# Refining a nanobody against Gll2830

The target is the Gll2830 protein from Gloeobacterales, or possibly one domain of it. Its site combines helical surfaces around L18, W22, W64 and A91 with loop residues such as A14 and D66.

Target sequence: MSPMSSQSSLKPIAGAALIQEWLKAKLSERLKISTEEIDPEETFSSHGLSSAQALILLAQLEEWLDLHLSPTLFWNHPTLVSFSHRIAEEAAGPAHPKPDQGEPRWKR

Starting nanobody: EVQLQASGGGLVQAGGSLRLSCAASRSLRNVLRMGWYRQAPGKQRELVASILGGDIITYPDSVKGRFAISRDNAENTVYLQMNSLKPEDTAVYYCNTNWINLGEFWGQGTQVTVSS

Predicted complex (target, then binder):
């Protein structure tokens, strides 16, 4: 690991990685490619996802997360990483939950 | 705060079956991932089964075909059906949930012991 390598400055949002994992699995299934062939930084369309398939995925996300999601999110956030980050923001909302700073209830 | 109560463990002969239950103190509607992990003495905790997004289910090869995860949203309960049990399945089994707004929570574990 190189400490001098630059990384994306996107701030992690809780759940974004799980949403991205779900999207990878769905793309793999619908496009009949392995999850290793999916580059989270390439666009959905560069992987071959059609507009109709994108709307199906959006509907599944809305049902899973109990949200309304605009189809324009695919255009404004066209990569897996940016889209999943935006979906996690939509699901988390602007509420003010305290960060979980409590100690684990069980011993290490 | 979410509390998870795992139950259903016990002693069973090889080839037998057990069903584990994990009751959550909140609705499972918004859970991103729910799953079961196990830890045998001297070994690291390992995934046994998970549900991601309600429809993506994962099993390691060691249990595939023998174990089945499911959920009952009306009872806020996640299940692990374990069939064709082997002595190497002996472990403490833990349930786990990851919630988008609340984070990750673990149950206290339930012992499963499979005798030959």
């Amino acid at each position: 690991m190189s400490p001098m390598s630059s990384q994306s400055s996107l701030k992690p949002i809780a759940g974004a990685a799980l949403i991205q994992e779900w999207l990878k699995a769905k793309l793999s299934e619908r496009l009949k490619i392995s999850t290793e062939e999916i580059d989270p930084e390439e666009t959905f369309s560069s992987h071959g996802l059609s507009s109709a398939q994108a709307l199906i995925l959006l509907a599944q996300l809305e049902e899973w997360l109990d949200l309304h999601l605009s189809p324009t999110l695919f255009w404004n956030h066209p990569t897996l990483v940016s889209f999943s980050h935006r979906i996690a923001e939509e699901a988390a909302g602007p509420a003010h939950p305290k960060p979980d700073q409590g100690e684990p209830r069980w011993k290490r | 705060e979410v509390q998870l109560q795992a139950s259903g463990g016990g002693l069973v002969q090889a080839g037998g079956s057990l069903r584990l239950s994990c009751a959550a103190s909140r609705s499972l509607r918004n859970v991103l991932r729910m799953g079961w992990y196990r830890q045998a003495p001297g070994k690291q905790r390992e995934l046994v089964a998970s549900i991601l997004g309600g429809d993506i289910i994962t099993y390691p090869d060691s249990v595939k075909g023998r174990f089945a995860i499911s959920r009952d949203n009306a009872e806020n309960t996640v299940y692990l059906q374990m069939n064709s049990l082997k002595p190497e399945d002996t472990a403490v089994y833990y349930c786990n949930t990851n919630w988008i707004n609340l984070g990750e929570f673990w149950g206290q574990g339930t012992q499963v012991t499979v005798s030959s």

Residues are numbered sequentially along each chain, without an antibody numbering scheme. The structures are models, so every effect on binding is a prediction, not a measurement. Each design makes substitutions in the baseline, the best nanobody so far, and is compared with it.

## CDR3 beside target A91 and A92

The first design makes I100P, replacing an isoleucine that rests on target A91. It comes out ahead in the prediction and becomes the baseline. Proline keeps the same contact, so the gain may come from its ring restricting the loop's flexibility.

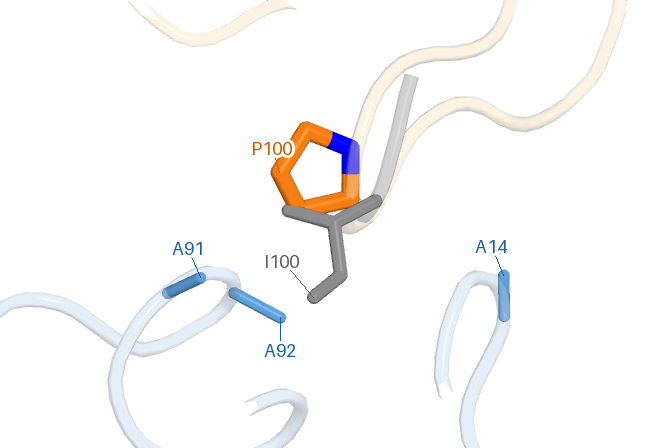
I100P near target A14, A91 and A92, with the old binder overlaid on the new pose, the old side chain gray, the new one orange and target residues blue. Only one of the repeated predictions is pictured each time, with dashes for its possible hydrogen bonds; the description keeps to bonds found in a majority of the models.

Next door, N101V replaces an asparagine lying against target A92. This design is predicted to bind worse and is dropped. Valine still meets A92, so the contacts leave the loss unexplained, though a branched side chain may suit this backbone poorly.

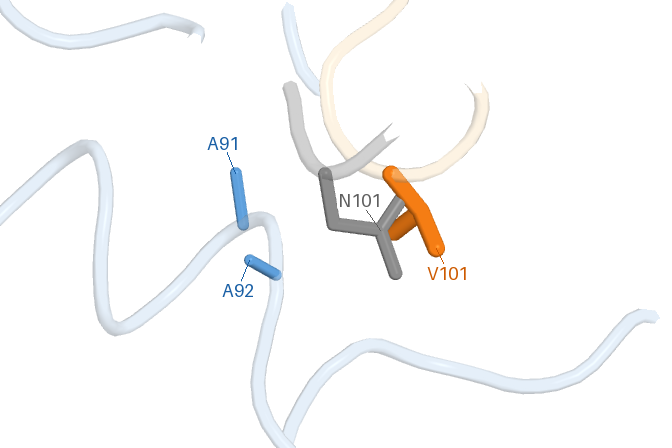
N101V beside target A91 and A92.

## CDR2 between target W22 and W64

G54L adds a side chain where glycine only grazes target W64. Predicted binding hardly changes, and the baseline stays. Leucine reaches target E63 and W64, and binder I56 meets target K26, but binder D55 loses its hydrogen bond to target W22. These changes may cancel.

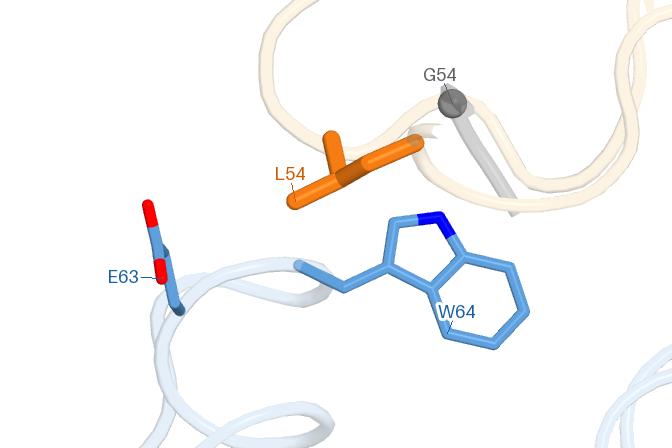
G54L with target E63 and W64.

G53H replaces the adjacent glycine, which sits lightly against target W22 and W64. The design falls far behind in the prediction. It cannot be placed reliably on the target, perhaps because there is little room for a ring here.

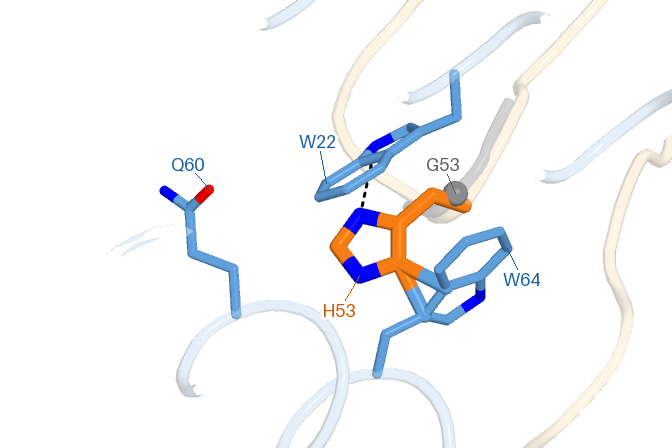
G53H among target W22, Q60 and W64.

I56L changes the branching of a side chain that lies on target W22. The prediction is essentially level, so isoleucine stays. Leucine covers W22 and also target A25, suggesting that either greasy shape will serve.

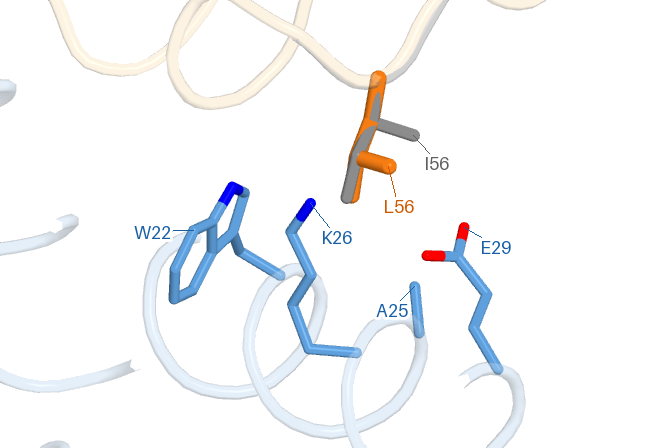
I56L near target W22, A25, K26 and E29.

G53F returns to the glycine skimming the target's W22 and W64. It is predicted to bind worse and is set aside. Phenylalanine contacts both tryptophans and target I19, but binder L32 loses touch with W64. The ring seems to win its place at a neighbor's expense.

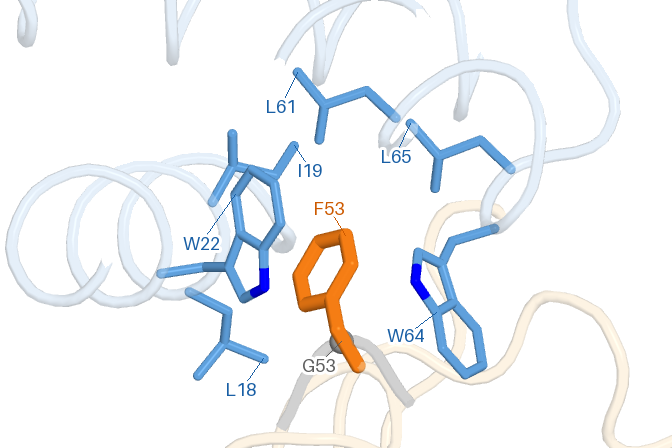
G53F with target L18, I19, W22, L61, W64 and L65.

## The loops around target L18 and L65

In CDR1, N30G removes an asparagine side chain that leans on target L65. Predicted binding is about the same, and the substitution is not kept. Glycine forms a backbone-to-backbone hydrogen bond with target W64, while the pose shifts and binder R33 loses its salt bridge to target E21, possibly an even trade.

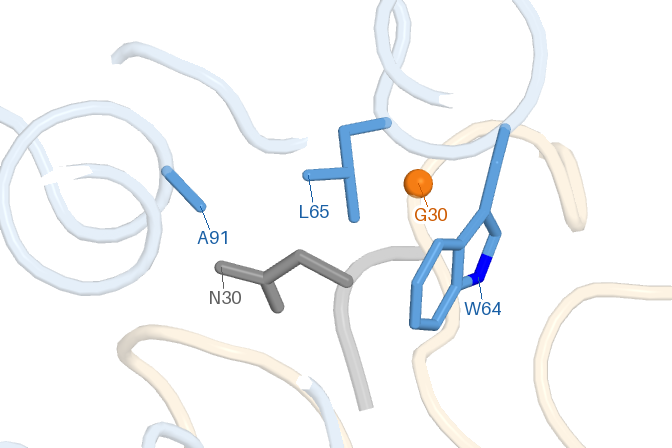
N30G beside target W64, L65 and A91.

The next design pairs L52F with P100A. The leucine sits against target L18, E21 and W22, and the proline against target A91. Together the substitutions come out far behind in the prediction, with no dependable pose. Crowding at 52 or a looser CDR3 could be responsible, and this design cannot separate them.

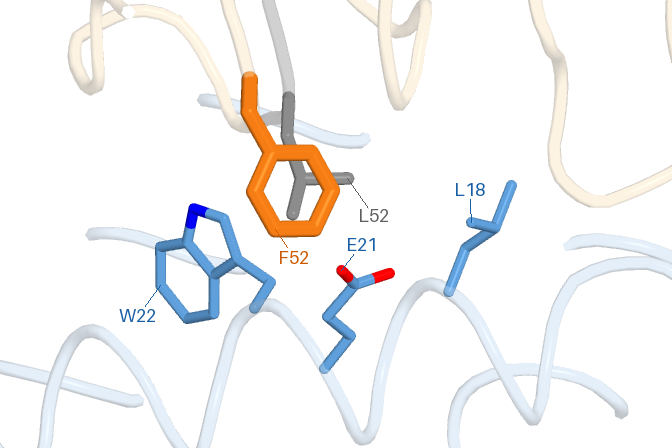
L52F with target L18, E21 and W22.

N101G strips away the side chain touching target A92. The prediction shows no real difference, leaving the baseline as it is. Glycine makes a backbone-to-backbone hydrogen bond with target A14, which may just offset the lost contact.

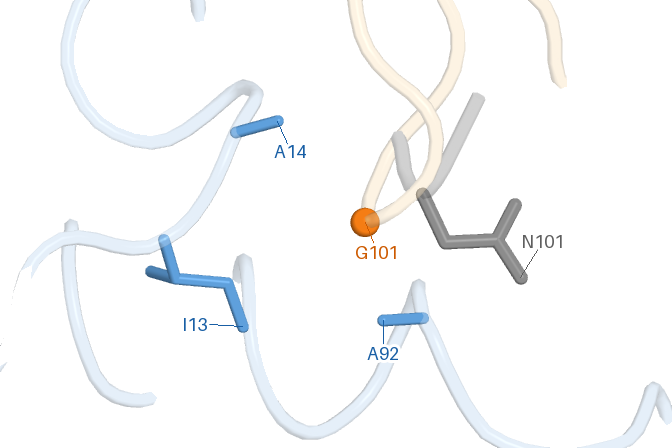
N101G near target I13, A14 and A92.

L28F and N30R arrive together in CDR1, where L28 has no lasting target contact and N30 touches target L65. The pair is predicted to bind better, and both enter the baseline. The pose shifts, and F28 still makes no consistent contact. R30 hydrogen-bonds to the backbone of target L65, D66 and A91 and lies along L65, L67 and A91. Arginine's long stem and hydrogen-bond donors suit such a mix of nonpolar surface and backbone oxygens, although the pair alone cannot assign the credit.

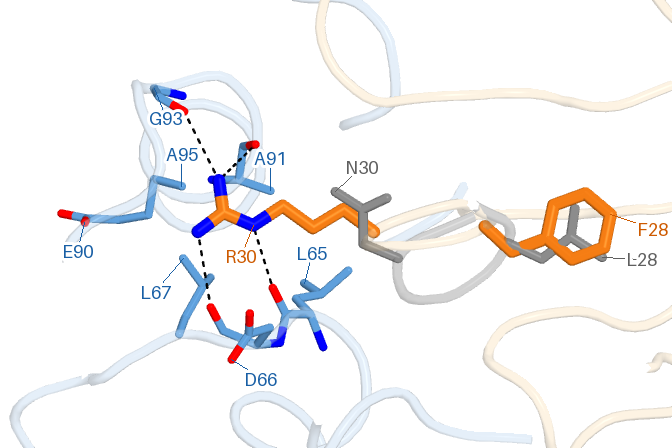
N30R and L28F, with target L65, D66, L67, E90, A91, G93 and A95.

L52G, made alone, removes the side chain nestled against target L18, E21 and W22. Predicted binding is much worse, and the model offers no trustworthy pose. Leucine probably supplies hydrophobic packing that holds CDR2 on this helix.

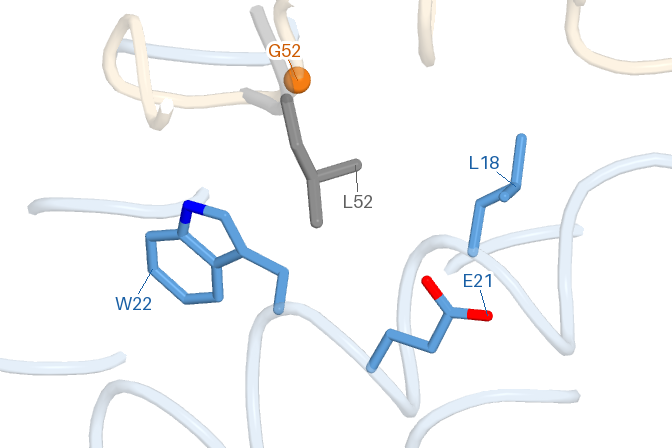
L52G facing target L18, E21 and W22.

V31S and R33Y alter a valine whose backbone hydrogen-bonds to target W64 and an arginine resting on target L18. This design lands far behind in the prediction. Both contacts survive, but the pose moves. Binder R30 now lies against target D66, losing its hydrogen bond to that backbone and its contact with target L67. Disturbing R30 may be the cost, with neither substitution singled out.

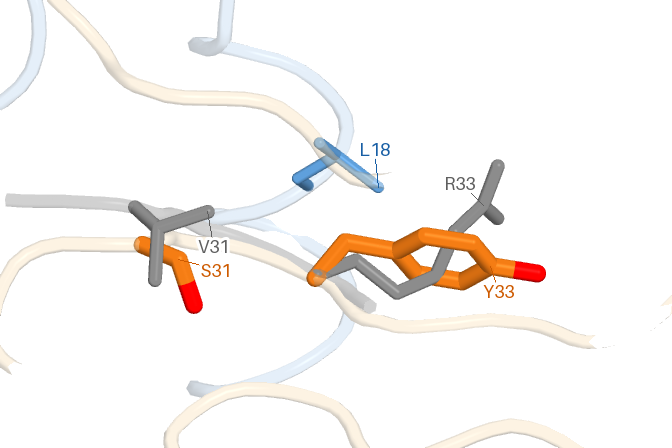
R33Y and V31S, with target L18.

## Positions 53 and 30 on either side of target W64 and L65

G53K puts a long, charged side chain on the glycine that brushes target W22 and W64. It is predicted to bind far worse, and no reliable pose emerges. Histidine, phenylalanine and lysine all lose to glycine, suggesting that the position needs either very little bulk or glycine's backbone freedom.

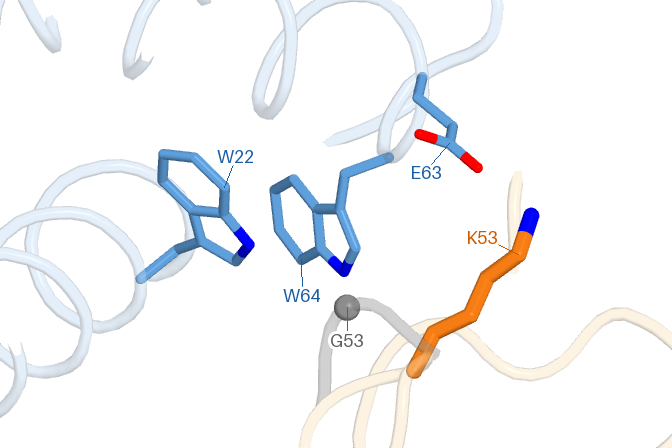
G53K among target W22, E63 and W64.

R30T shortens the arginine that bonds to the backbone of target L65, D66 and A91. The prediction drops sharply, so arginine stays. Threonine manages only a glancing contact with L65, apparently too short to span the gap. Because binder F28 is unchanged, this design shows that R30 matters in the model, while leaving the role of F28 open.

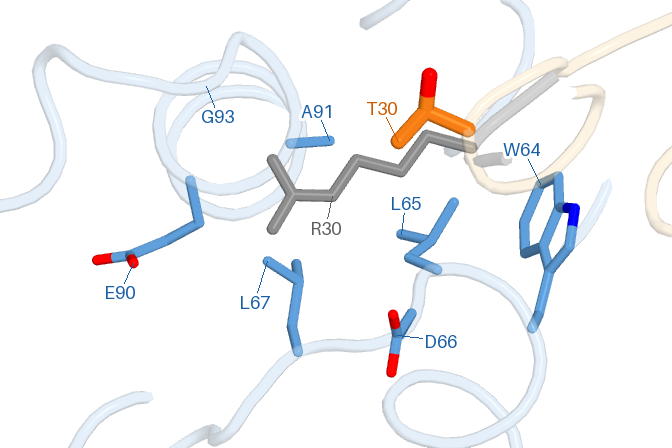
R30T with target W64, L65, D66, L67, E90, A91 and G93.

## The edges of the site in CDR3 and CDR2

N101G again removes the asparagine next to target A92, now in a baseline carrying F28 and R30. It comes out ahead in the prediction and is carried forward. The backbone hydrogen bond to target A14 is the same one seen earlier, so that contact does not explain the different outcome. The pose adopted with F28 and R30 may make better use of it.

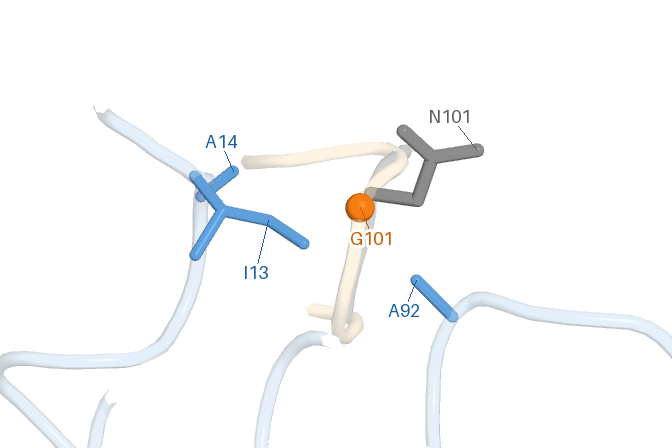
N101G beside target I13, A14 and A92.

D55K is combined with L102F. The aspartate hydrogen-bonds to target W22 and forms a salt bridge with target K26, while the leucine only skims target A14. The design is predicted to bind much worse. K55 finds no stable partner and F102 stays marginal, although binder L52 gains contact with target W64. Placing a positive charge near K26 is a plausible cause, but the phenylalanine may contribute.

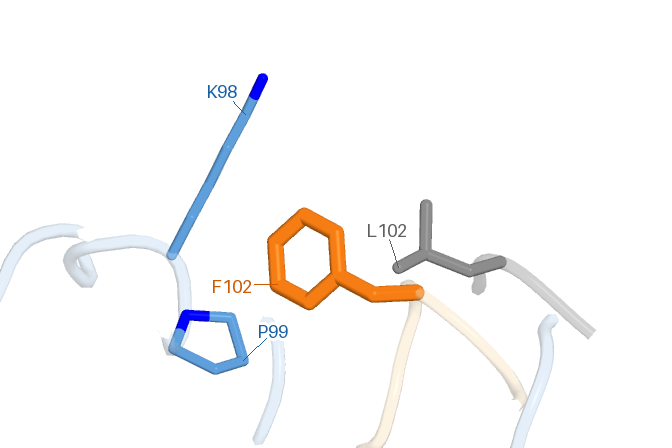
L102F with target K98 and P99.

I56M offers a more flexible side chain in place of the isoleucine on target W22. It finishes level in the prediction and is not adopted. Methionine touches target W22 and A25, while binder L52 reaches target W64 and binder N73 reaches target W106. As with leucine, extra contact brings no clear gain, which suggests a tolerant position.

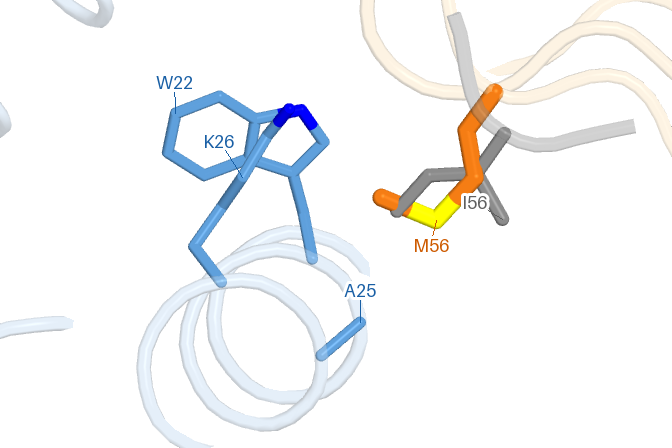
I56M near target W22, A25 and K26.

P100W enlarges the residue lying on target A91 and A92. The design comes out far behind in the prediction. Tryptophan extends to target G15 and A88 and hydrogen-bonds to the A91 backbone, and binder L52 and I56 gain contacts too. However, the pose shifts, and binder R30 loses its packing against target L67 and A91 and its hydrogen bond to the D66 backbone. The large ring probably displaces interactions worth more than those it adds.

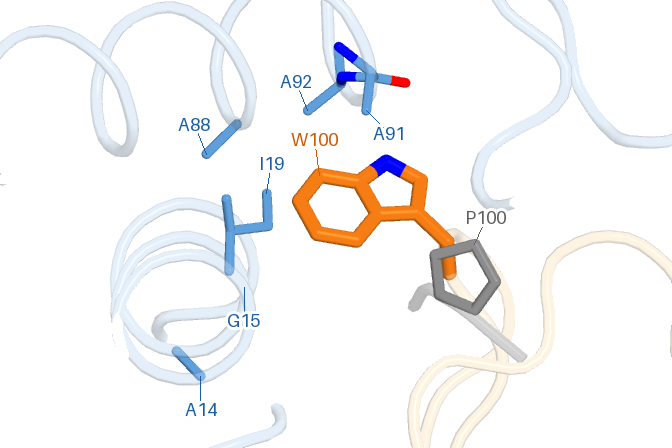
P100W among target A14, G15, I19, A88, A91 and A92.

G54L is made again, at a glycine that now has no persistent target contact. This time it is predicted to bind better and joins the baseline. As before, leucine lies against target E63 and W64, and binder D55 gives up its hydrogen bond to target W22. Those contacts do not explain the difference, but the intervening substitutions may position the leucine more favorably.

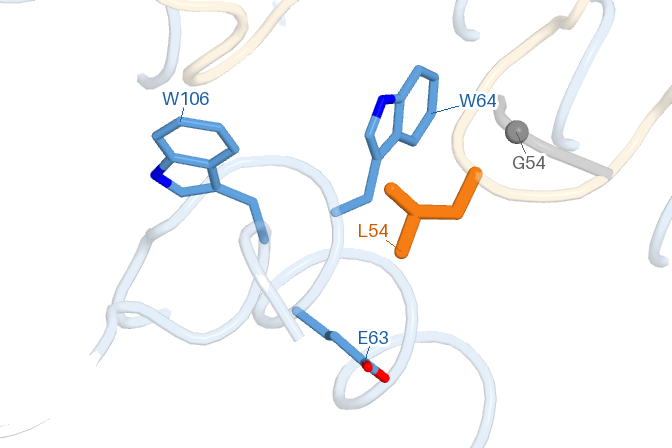
G54L with target E63, W64 and W106.

## The whole interface

The best design carries L28F, N30R, G54L, I100P and N101G. It is predicted to bind far better than the starting nanobody, and its modeled interface is confident.

Final nanobody: EVQLQASGGGLVQAGGSLRLSCAASRSFRRVLRMGWYRQAPGKQRELVASILGLDIITYPDSVKGRFAISRDNAENTVYLQMNSLKPEDTAVYYCNTNWPGLGEFWGQGTQVTVSS

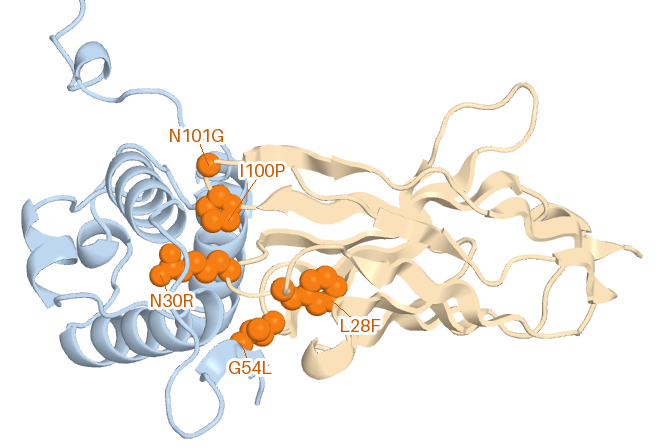
The final complex, with the target pale blue, the binder pale orange and side chains that differ from the start as orange spheres.

The predictions favor a binder that covers the target's L18, W22 and W64 with medium-sized hydrophobic side chains. Binder L32, L52, L54 and I56 do this, with L52 sensitive to removal and position 56 accepting leucine or methionine equally. At position 30 they favor arginine, long enough to bond to the target backbone at L65, D66 and A91. In CDR3 they favor a compact proline at 100 against target A91 and A92, followed by a glycine whose backbone pairs with target A14.

Complementary charges surround this core in the model: binder R29 meets target D66, R33 meets target E21, and D55 meets target K26. The predictions argue against bulk at 53, a tryptophan at 100 and shortening R30, and, less certainly, against a positive charge at 55. Above all, they favor adding contacts that leave R30 seated, and giving neutral substitutions another try once the pose has changed.